# A nanobody on a strand-and-helix face: notes on interface swaps

The surface covered here belonged to a SnoaL-like domain-containing protein from Thermomonosporaceae; the sequence shown may be one domain of it. Strand residues formed most of the patch: H89, T90, E91, P92, Y93, Q107, Y109, I116, D118 and R120. Helix residues K31, Y34, T35 and A38 lined one side. The patch was chemically mixed, with acids at E91 and D118, bases at K31 and R120, and broad aromatic rings at Y93 and Y109.

Target sequence: MSDLYVPMPGAPALATEPPPTYEHPNVTLLKDGYTAFAKGDMDLIRGLLADDVVHRVPGRGPVCGEYRTPEEVLGFYVRLFELSGGTFHTEPYSVMANDEHGAALVQTYAERPGRILDGRAVDLFRIRDGKITEIRTLAEDQYADDAFWS

The binder was a nanobody, which reaches its target mainly through three loops, CDR1, CDR2 and CDR3. Its residues are numbered sequentially along the chain, not by an antibody scheme.

Starting binder sequence: QVQLVESGGGLVQAGGSLTLSCVASGRTFDTVTYGWFRQAPGKEREFVAAIGWFTGITNYADSVKGRFTISRDDAKNTVYLQMNSLKPEETAVYYCAASRSIRPRLLAEVVDYWGQGTQVTVSS

The predicted pose of the binder on its target:
Amino acid sequence: MSDLYVPMPGAPALATEPPPTYEHPNVTLLKDGYTAFAKGDMDLIRGLLADDVVHRVPGRGPVCGEYRTPEEVLGFYVRLFELSGGTFHTEPYSVMANDEHGAALVQTYAERPGRILDGRAVDLFRIRDGKITEIRTLAEDQYADDAFWS
Amino acid sequence: QVQLVESGGGLVQAGGSLTLSCVASGRTFDTVTYGWFRQAPGKEREFVAAIGWFTGITNYADSVKGRFTISRDDAKNTVYLQMNSLKPEETAVYYCAASRSIRPRLLAEVVDYWGQGTQVTVSS
């Protein structure tokens, strides 16, 4: 038995069941956020943001900068949807977290006239008391991202 | 290394239904989109449907909207294509596809992994 467990001889049937899957509550919180974002559920997203949240977008494009407060962060998301004609989308493929920090590896897509963004990024999170206090989005190719949003 | 194995193809009468399955093994983290293409004799492969593995967001070719449904079962690493109200012109080899791209309409050029294909034949 090379995998997760080896049954003992004579063990009860419950001993052959795989162990329960556990995931840190902050991983669940971030996954819920990405699912809400994909569905456009701004109220759910707002509920995950601390009142003092900051979303930092490095780079030199017109959407780069700091968005402070939940209202500014949500306004930034709305602007991305408007600029992309509603095509902006993020699909996570790895989400990790501990008590204070989180990270997600994501694929990002958007369209604008004559341009397509189809690239990777990392979202970094700080989390306090079940609320997101900081988001930093780091694109794999920031030059391509800046050009796309220009 | 992702391996994709299709099943469920066969012969069906026009107006009938068929469910295709695709078991994905060896999934890499970053292969986030799964879908279906089809290829009729003498034609290029064409996009049918795709699903984002994590979010469940689906996209369909216009010719199949309302009749085909893509879904996935995370526990079984399986993608399904439910095909209803089948037409004779939908006779083709159907291929499972996996990609890092999340384009709403997946292009064959960005598919990273293909299955071997399963034949669907819709009789008049």

In the starting model, CDR1 placed binder D30 in a salt bridge with target R120, while binder V32 rested against target E91 and Y93. In CDR2, the backbones of binder W53, F54 and T55 all hydrogen-bonded to target E91. The F54 ring also covered target K31 and P92, and the T55 side chain made its own hydrogen bond to E91. In CDR3, binder S101 hydrogen-bonded to target D118, I102 spread over several strand residues, and R103 and P104 lay against target Y109. Binder R100 sat near target R120, a pairing of like charges.

Every structure and every effect on binding described below came from a structure prediction model's assessment of the interface; nothing was measured. Each mutant is compared with the current lead, meaning the best design up to that point.

## G52L

This swap put leucine in place of glycine at binder position 52, in CDR2. The mutant was predicted to bind the target better than the starting design, and it became the current lead.

Glycine has no side chain, and G52 had made only marginal contact with target E91. L52 rested firmly against that residue. Some neighbors loosened in the same model: V32 lost its contact with E91, and both T55 and I57 lost theirs with target A38. A likely reason for the gain is that leucine supplied nonpolar bulk where there had been none.

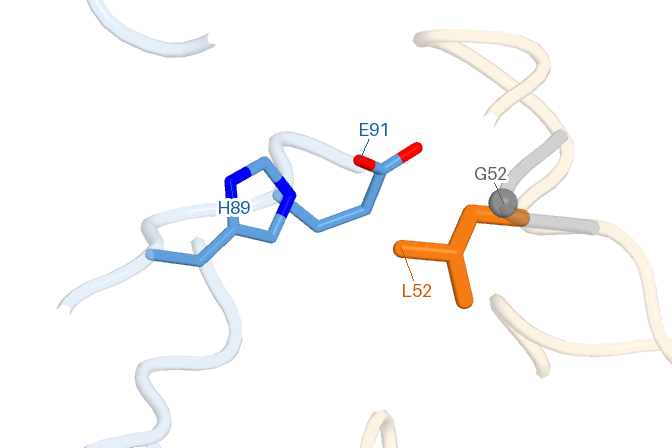
Close-up of G52L, with the old side chain in gray, the new one in orange and target residues H89 and E91 in blue. These views use one predicted model apiece and draw its polar contacts as dashes; the discussion ignores those that don't recur across predictions.

## F54N

Here the CDR2 phenylalanine at binder position 54 became asparagine. Within the binder, this change decreased the predicted affinity for the target, so the G52L design stayed the lead.

F54 had covered target K31 and P92 while its backbone hydrogen-bonded to E91. N54 kept the backbone bond and added a side-chain hydrogen bond to the backbone of P92, but the packing against K31 and P92 was gone. New contacts by V32, L52 and T55 did not rescue the prediction. The probable cause is the loss of side-chain bulk, which one added hydrogen bond did not repay.

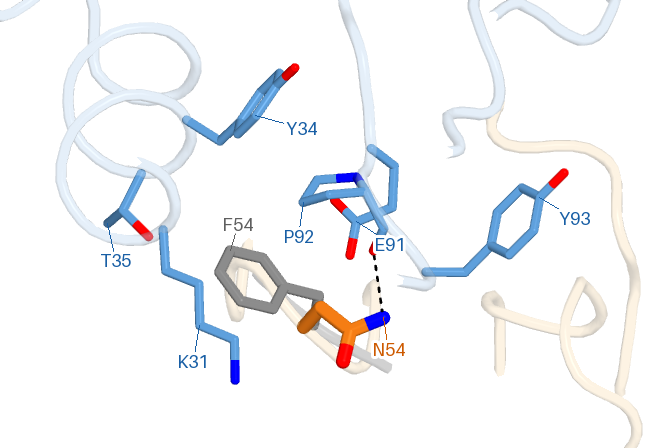
Close-up of F54N, with target residues K31, Y34, T35, E91, P92 and Y93.

## I102A

This swap cut the CDR3 isoleucine at binder position 102 down to alanine. Introducing it increased the binder's predicted affinity for the target, and the mutant became the current lead.

The result is instructive because the residue itself lost contacts. I102 had touched target H89, E91, Q107, T108 and Y109, whereas A102 touched only Q107. Elsewhere, binder V32 gained contact with target E91 and Q107, and L52 gained contact with H89. Perhaps the smaller side chain relieved crowding and let its neighbors settle closer. A residue's own contact list can therefore be a poor guide to its value.

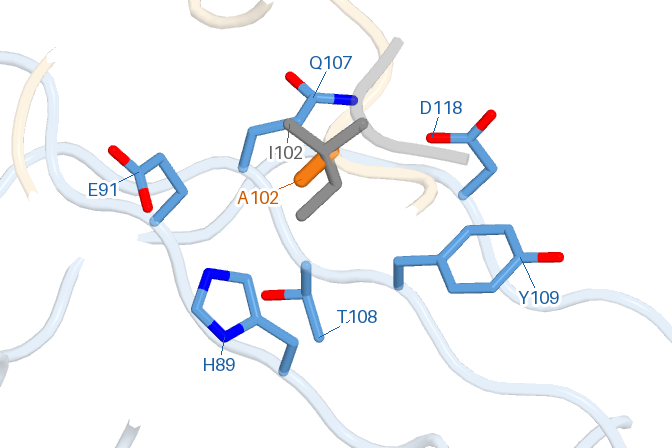
Close-up of I102A, with target residues H89, E91, Q107, T108, Y109 and D118.

## R100N

Arginine at binder position 100, near the start of CDR3, was exchanged for asparagine. On this prediction, R100N would make binding weaker, and the I102A design remained the lead.

On paper the swap looked attractive. R100 had sat close to target R120, and two positive charges repel. N100 removed that clash, and its backbone hydrogen-bonded to target Q107. The listed contacts do not explain the weaker prediction. They do warn against assuming that an apparent charge clash must be a liability.

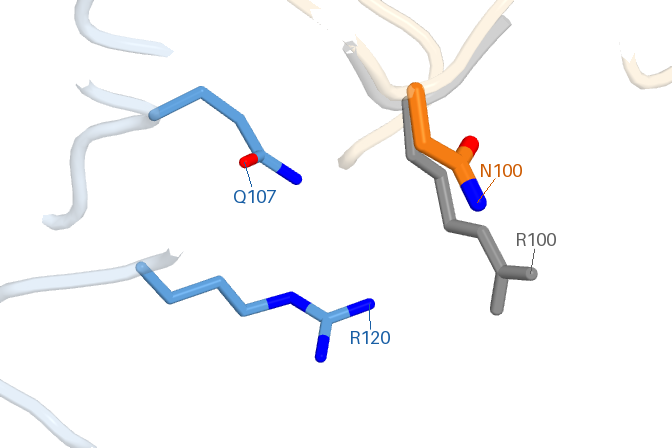
Close-up of R100N, with target residues Q107 and R120.

## A102N

The newly installed alanine at binder position 102 was replaced by asparagine. Summed up in a word, the predicted effect was "worse", and alanine stayed in the lead.

N102 kept the contact with target Q107, added one with E91, and placed a side-chain hydrogen bond on the backbone of Q107. Binder I57, meanwhile, lost its contact with target A38. By contact count the mutant should have gained. Asparagine is larger than alanine, as isoleucine was, so one reading is that this spot does not readily accept extra bulk, even when that bulk finds a partner.

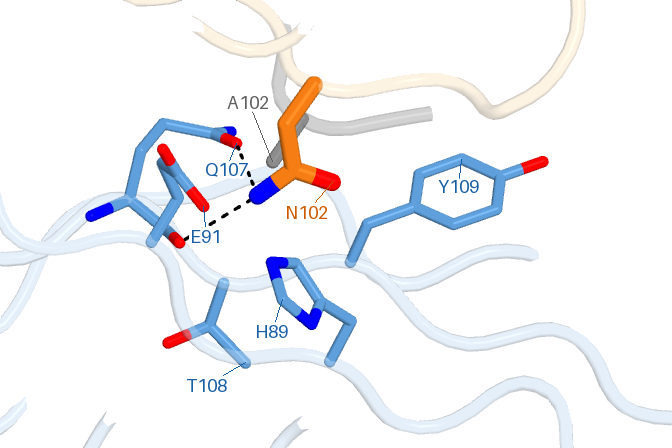
Close-up of A102N, with target residues H89, E91, Q107, T108 and Y109.

## R100S

Position 100 was revisited, this time with serine for arginine. Once the swap was made, the binder was predicted to grip the target about as tightly as the current lead did, so the lead was kept.

S100 removed the like-charge pairing with target R120, and its backbone hydrogen-bonded to target Q107. These were the same listed changes seen with R100N, yet that mutant was predicted to be weaker and this one was not. The contacts cannot separate the two. Taken together, they suggest that neither losing the arginine's charge nor gaining the Q107 bond decided the outcome.

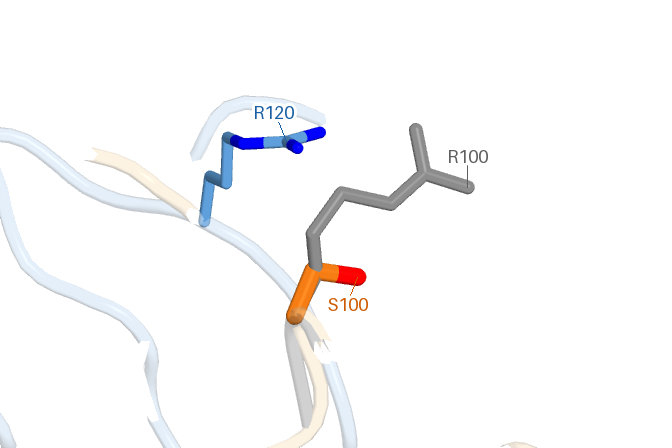
Close-up of R100S, with target residue R120.

## T31L + I57V

Two swaps were made together: threonine to leucine at binder position 31 in CDR1, and isoleucine to valine at position 57 in CDR2. The double mutant was predicted to bind the target better, and it became the current lead.

Neither T31 nor L31 held a lasting contact with the target. I57 had rested on target A38, while the slightly shorter V57 only grazed A38 and H89. Elsewhere, the backbone of binder A102 gained a hydrogen bond to target D118, and binder R103 lost a salt bridge with target E111. The direct contacts offer no clear reason for the gain, and because the swaps came as a pair, neither can be given the credit.

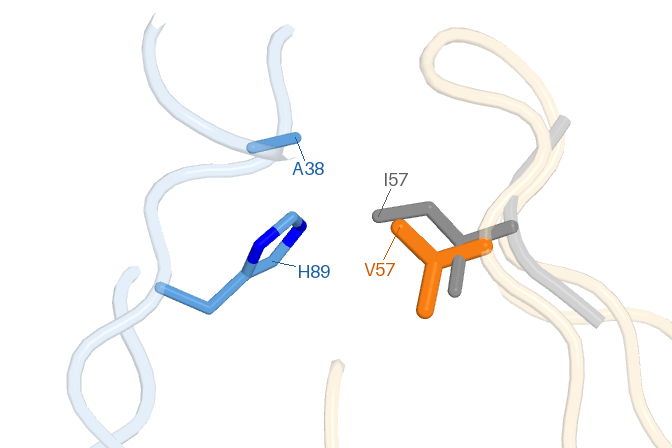
Close-up of I57V, with target residues A38 and H89.

## F54R

Phenylalanine at binder position 54 was swapped for arginine. Within the binder, this change did not alter the predicted affinity for the target, and F54 was retained.

R54 still lay against target K31 and P92, and its backbone still bonded to E91. It also brought a positive charge close to K31, which is positive too, while binder T55 gained contact with target Y34. Arginine is long enough to replace much of phenylalanine's coverage, and this may have offset the unfavorable charge pairing. N54, which lost that coverage, was predicted to be worse.

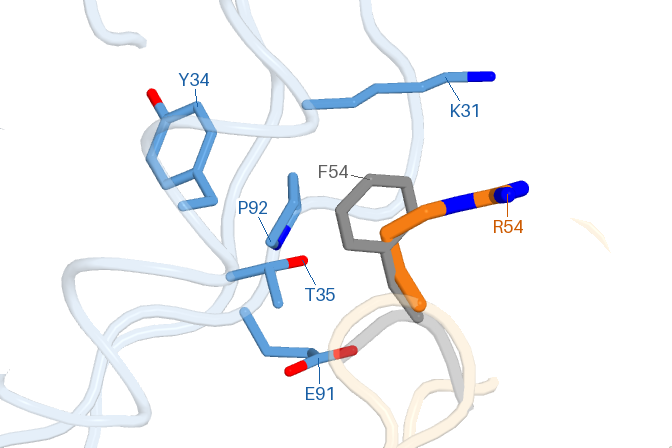
Close-up of F54R, with target residues K31, Y34, T35, E91 and P92.

## A108P + E109S

This pair lay late in CDR3: alanine to proline at binder position 108, and glutamate to serine at 109. Introducing both left the predicted affinity for the target unchanged, and the lead stood.

None of the four side chains, old or new, held a lasting contact with the target. The one listed difference was indirect: the backbone of binder A102 lost its hydrogen bond to target D118. Since the prediction did not move, that bond was probably not essential on its own.

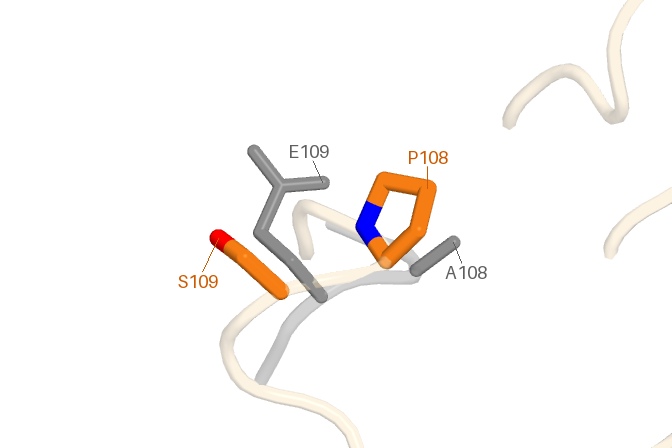
Close-up of A108P and E109S, where no target residue is close enough to be drawn.

## T33N

Threonine at binder position 33, in CDR1, became asparagine. On this prediction, T33N would make binding no different, and the lead was unchanged.

Both side chains are polar, and neither kept any steady contact with the target. In the mutant's model, binder R103 formed a salt bridge with target E111, the same link that had disappeared when T31L and I57V were introduced. Its return brought no predicted gain, so it seems to have been a minor feature of this interface.

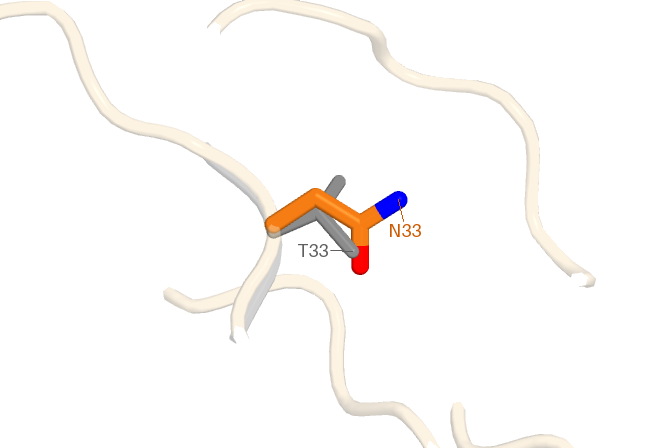
Close-up of T33N, where no target residue is close enough to be drawn.

## D30W + W53Y

Two aromatic swaps were combined: aspartate to tryptophan at binder position 30 in CDR1, and tryptophan to tyrosine at 53 in CDR2. In a word, the predicted result was "worse", and neither swap was kept.

D30 had touched target Y93 and R120 and formed a salt bridge with R120. W30 still touched both residues, but an uncharged ring cannot form that salt bridge. At position 53, the old and new side chains alike made only slight contact with target E91. Loss of the charge pair is the more visible candidate, though the pairing leaves the two swaps' effects unseparated.

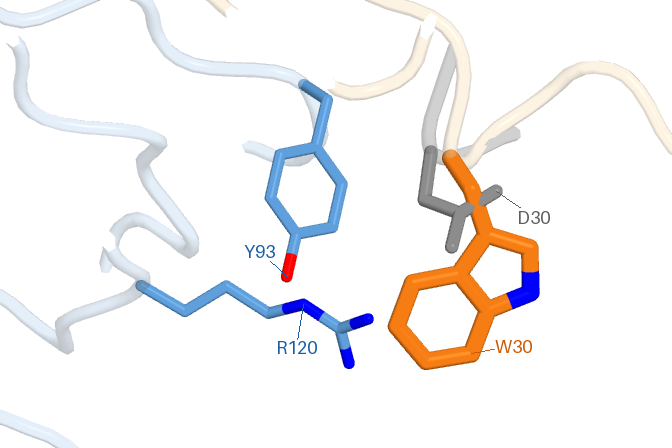
Close-up of D30W, with target residues Y93 and R120.

## L107V

Leucine at binder position 107, in CDR3, was shortened to valine. With this swap the binder was predicted to hold the target about as tightly as the current lead did, and L107 stayed.

Neither side chain had a lasting contact with the target. Two contacts elsewhere disappeared: binder T55 no longer touched target H89, and the A102 backbone lost its bond to D118. The prediction absorbed both losses. This was a small change between two nonpolar residues away from the target, and a neutral result fits that description.

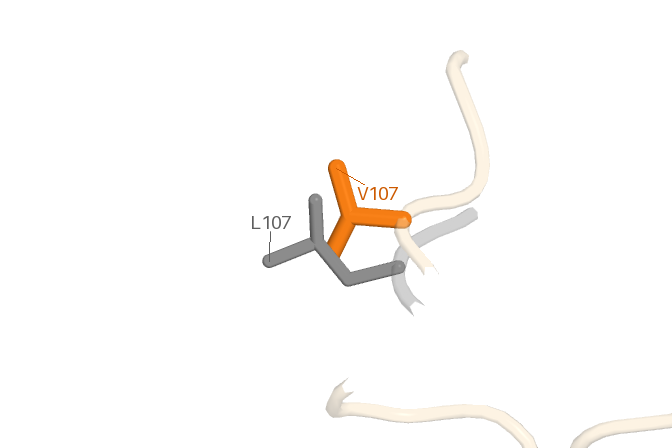
Close-up of L107V, where no target residue is close enough to be drawn.

## A108P

The proline swap at binder position 108 was now tested alone. This mutant was predicted to bind the target no differently, and the lead kept its alanine.

Neither A108 nor P108 had a steady target contact, and no other contact was listed as changing. Proline restricts a backbone, so it can reshape a loop even from a distance, but no such effect showed in the prediction. The result agreed with the earlier pair containing the same swap.

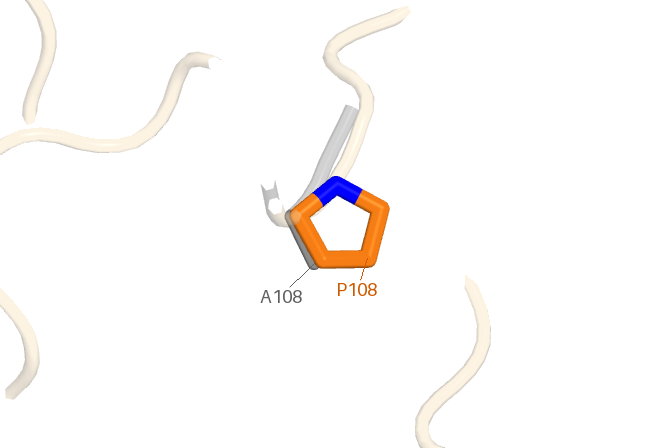
Close-up of A108P, where no target residue is close enough to be drawn.

## L52W + A102L

Two larger side chains went in together: tryptophan for leucine at binder position 52 in CDR2, and leucine for alanine at 102 in CDR3. Within the binder, this combination decreased the predicted affinity for the target, and the lead was retained.

W52 kept the contact with target H89 but lost the one with E91. L102 regained the wide reach once seen with isoleucine, touching H89, E91, Q107, T108 and Y109, and its backbone kept the bond to D118. Binder R103 lost its hydrogen bond to Y109. Added bulk may have disturbed the surrounding fit, but the pair does not reveal which swap was responsible.

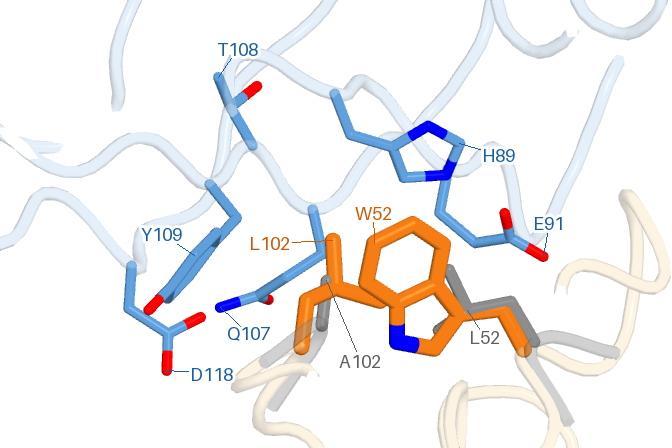
Close-up of L52W and A102L, with target residues H89, E91, Q107, T108, Y109 and D118.

## E109S

Glutamate at binder position 109 was replaced by serine, this time alone. Introducing the swap left the predicted affinity for the target unchanged, and E109 remained in the lead.

The swap removed a negative charge, yet neither residue held a steady contact with the target, and no other contact was listed as changing. A charge without a nearby partner may simply have had little to contribute. Positions 108 and 109 had now each been tested singly and as a pair, with the same neutral prediction every time.

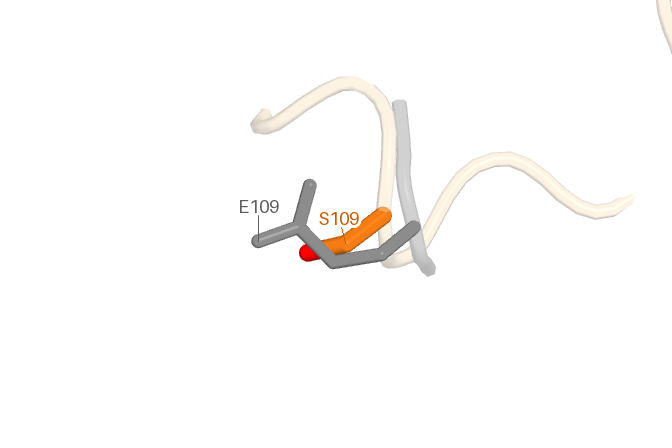
Close-up of E109S, where no target residue is close enough to be drawn.

## V32M

Valine at binder position 32, in CDR1, became methionine. On this prediction, V32M would make binding far weaker, and valine was kept.

V32 had sat against target E91, Y93 and Q107, in the middle of the interface. With M32, the model no longer settled on a trustworthy placement of the binder, so there were no new contacts to interpret. Both residues are nonpolar, which makes size a more likely issue than polarity: methionine is longer and more flexible than the compact valine.

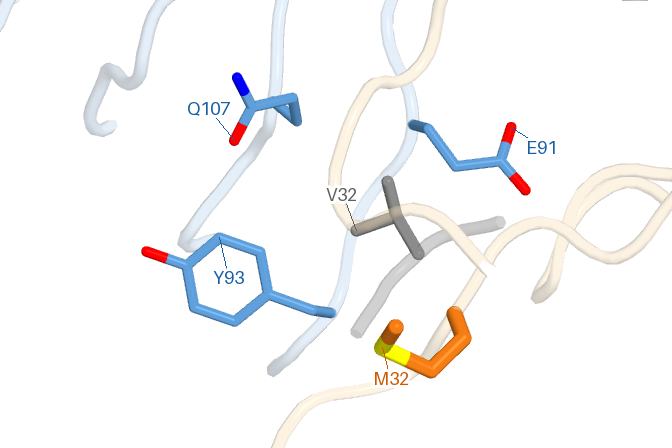
Close-up of V32M, with target residues E91, Y93 and Q107.

## T55F + S101G

This pair joined threonine to phenylalanine at binder position 55 in CDR2 with serine to glycine at 101 in CDR3. Summed up in a word, the prediction was "worse", and by a large margin; the lead was unchanged.

T55 had bonded to target E91 through both backbone and side chain. F55 lost both bonds and lay instead against target Y34, T35, A38 and P92. G101, lacking a side chain, lost the hydrogen bond that S101 had made to D118. New contacts with H89 from A102 and P104 did not compensate, and R103 lost its bond to Y109. The loss of polar bonds probably mattered, but the two swaps' shares cannot be divided.

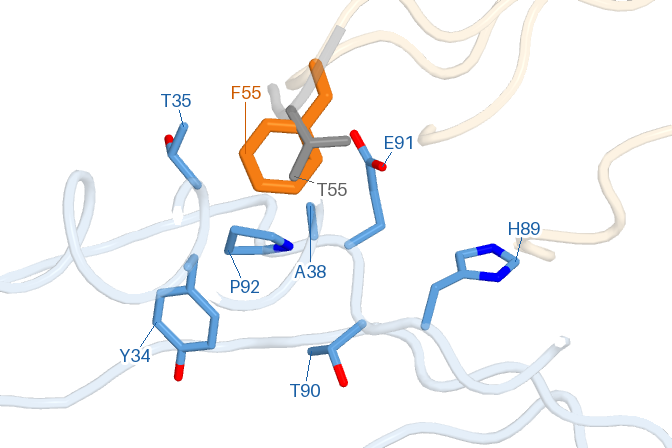
Close-up of T55F, with target residues Y34, T35, A38, H89, T90, E91 and P92.

## L52R

Leucine at binder position 52 was exchanged for arginine. Once this was done, the binder was predicted to grip the target about as tightly as the current lead did, so L52 stayed.

R52 kept the contacts with target H89 and E91 and added a hydrogen bond to H89. The extra bond brought no predicted advantage. Perhaps the long arginine side chain covered the same area well enough to match leucine, with the new bond offset by the cost of burying a charged group.

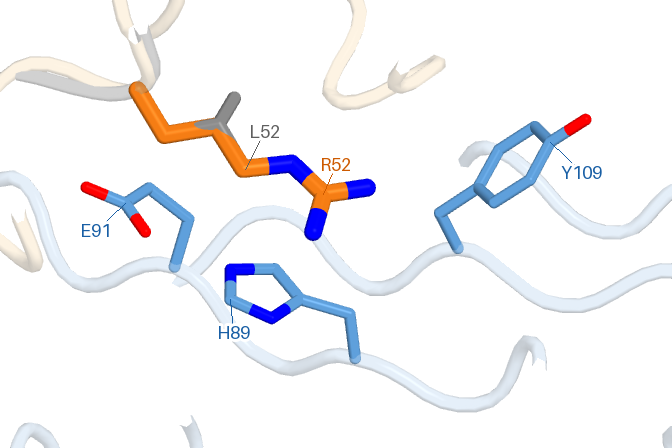
Close-up of L52R, with target residues H89, E91 and Y109.

## The final design

The overall best was the design carrying G52L, I102A, T31L and I57V. It was predicted to bind far better than the starting binder, with a confidently modelled interface.

Final binder sequence: QVQLVESGGGLVQAGGSLTLSCVASGRTFDLVTYGWFRQAPGKEREFVAAILWFTGVTNYADSVKGRFTISRDDAKNTVYLQMNSLKPEETAVYYCAASRSARPRLLAEVVDYWGQGTQVTVSS

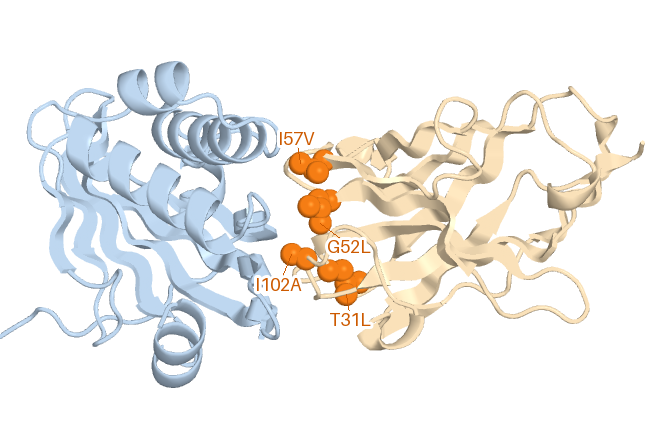
The whole final complex, with the target in pale blue, the binder in pale orange and the side chains that differ from the start as orange spheres.

## What this target wants from a binder

The predictions favored a compact nonpolar residue at binder position 32, where valine met target E91, Y93 and Q107 and methionine did badly. At 52 they favored a side chain with reach: leucine improved on glycine, and arginine matched leucine. Tryptophan there appeared only in a losing pair. At 54 they favored broad coverage of target K31 and P92, which phenylalanine and arginine provided and asparagine did not.

At 102 they favored small alanine. Isoleucine and asparagine were both predicted to be worse, and leucine failed in a pair, despite more contacts in each case.

Polar partners deserved care. Keeping D30 opposite target R120, T55 on E91 and S101 on D118 was the safer course, although each was disturbed only in a paired mutant. At 100, arginine and serine were predicted to be equivalent and asparagine weaker, for reasons the contacts do not show.

Positions 33, 107, 108 and 109 tolerated the swaps tried, making them poor places to seek large gains. The benefit of T31L with I57V remains shared between them. Above all, the predictions advise against filling space or adding hydrogen bonds for their own sake: on this surface, fit counted for more than the number of contacts.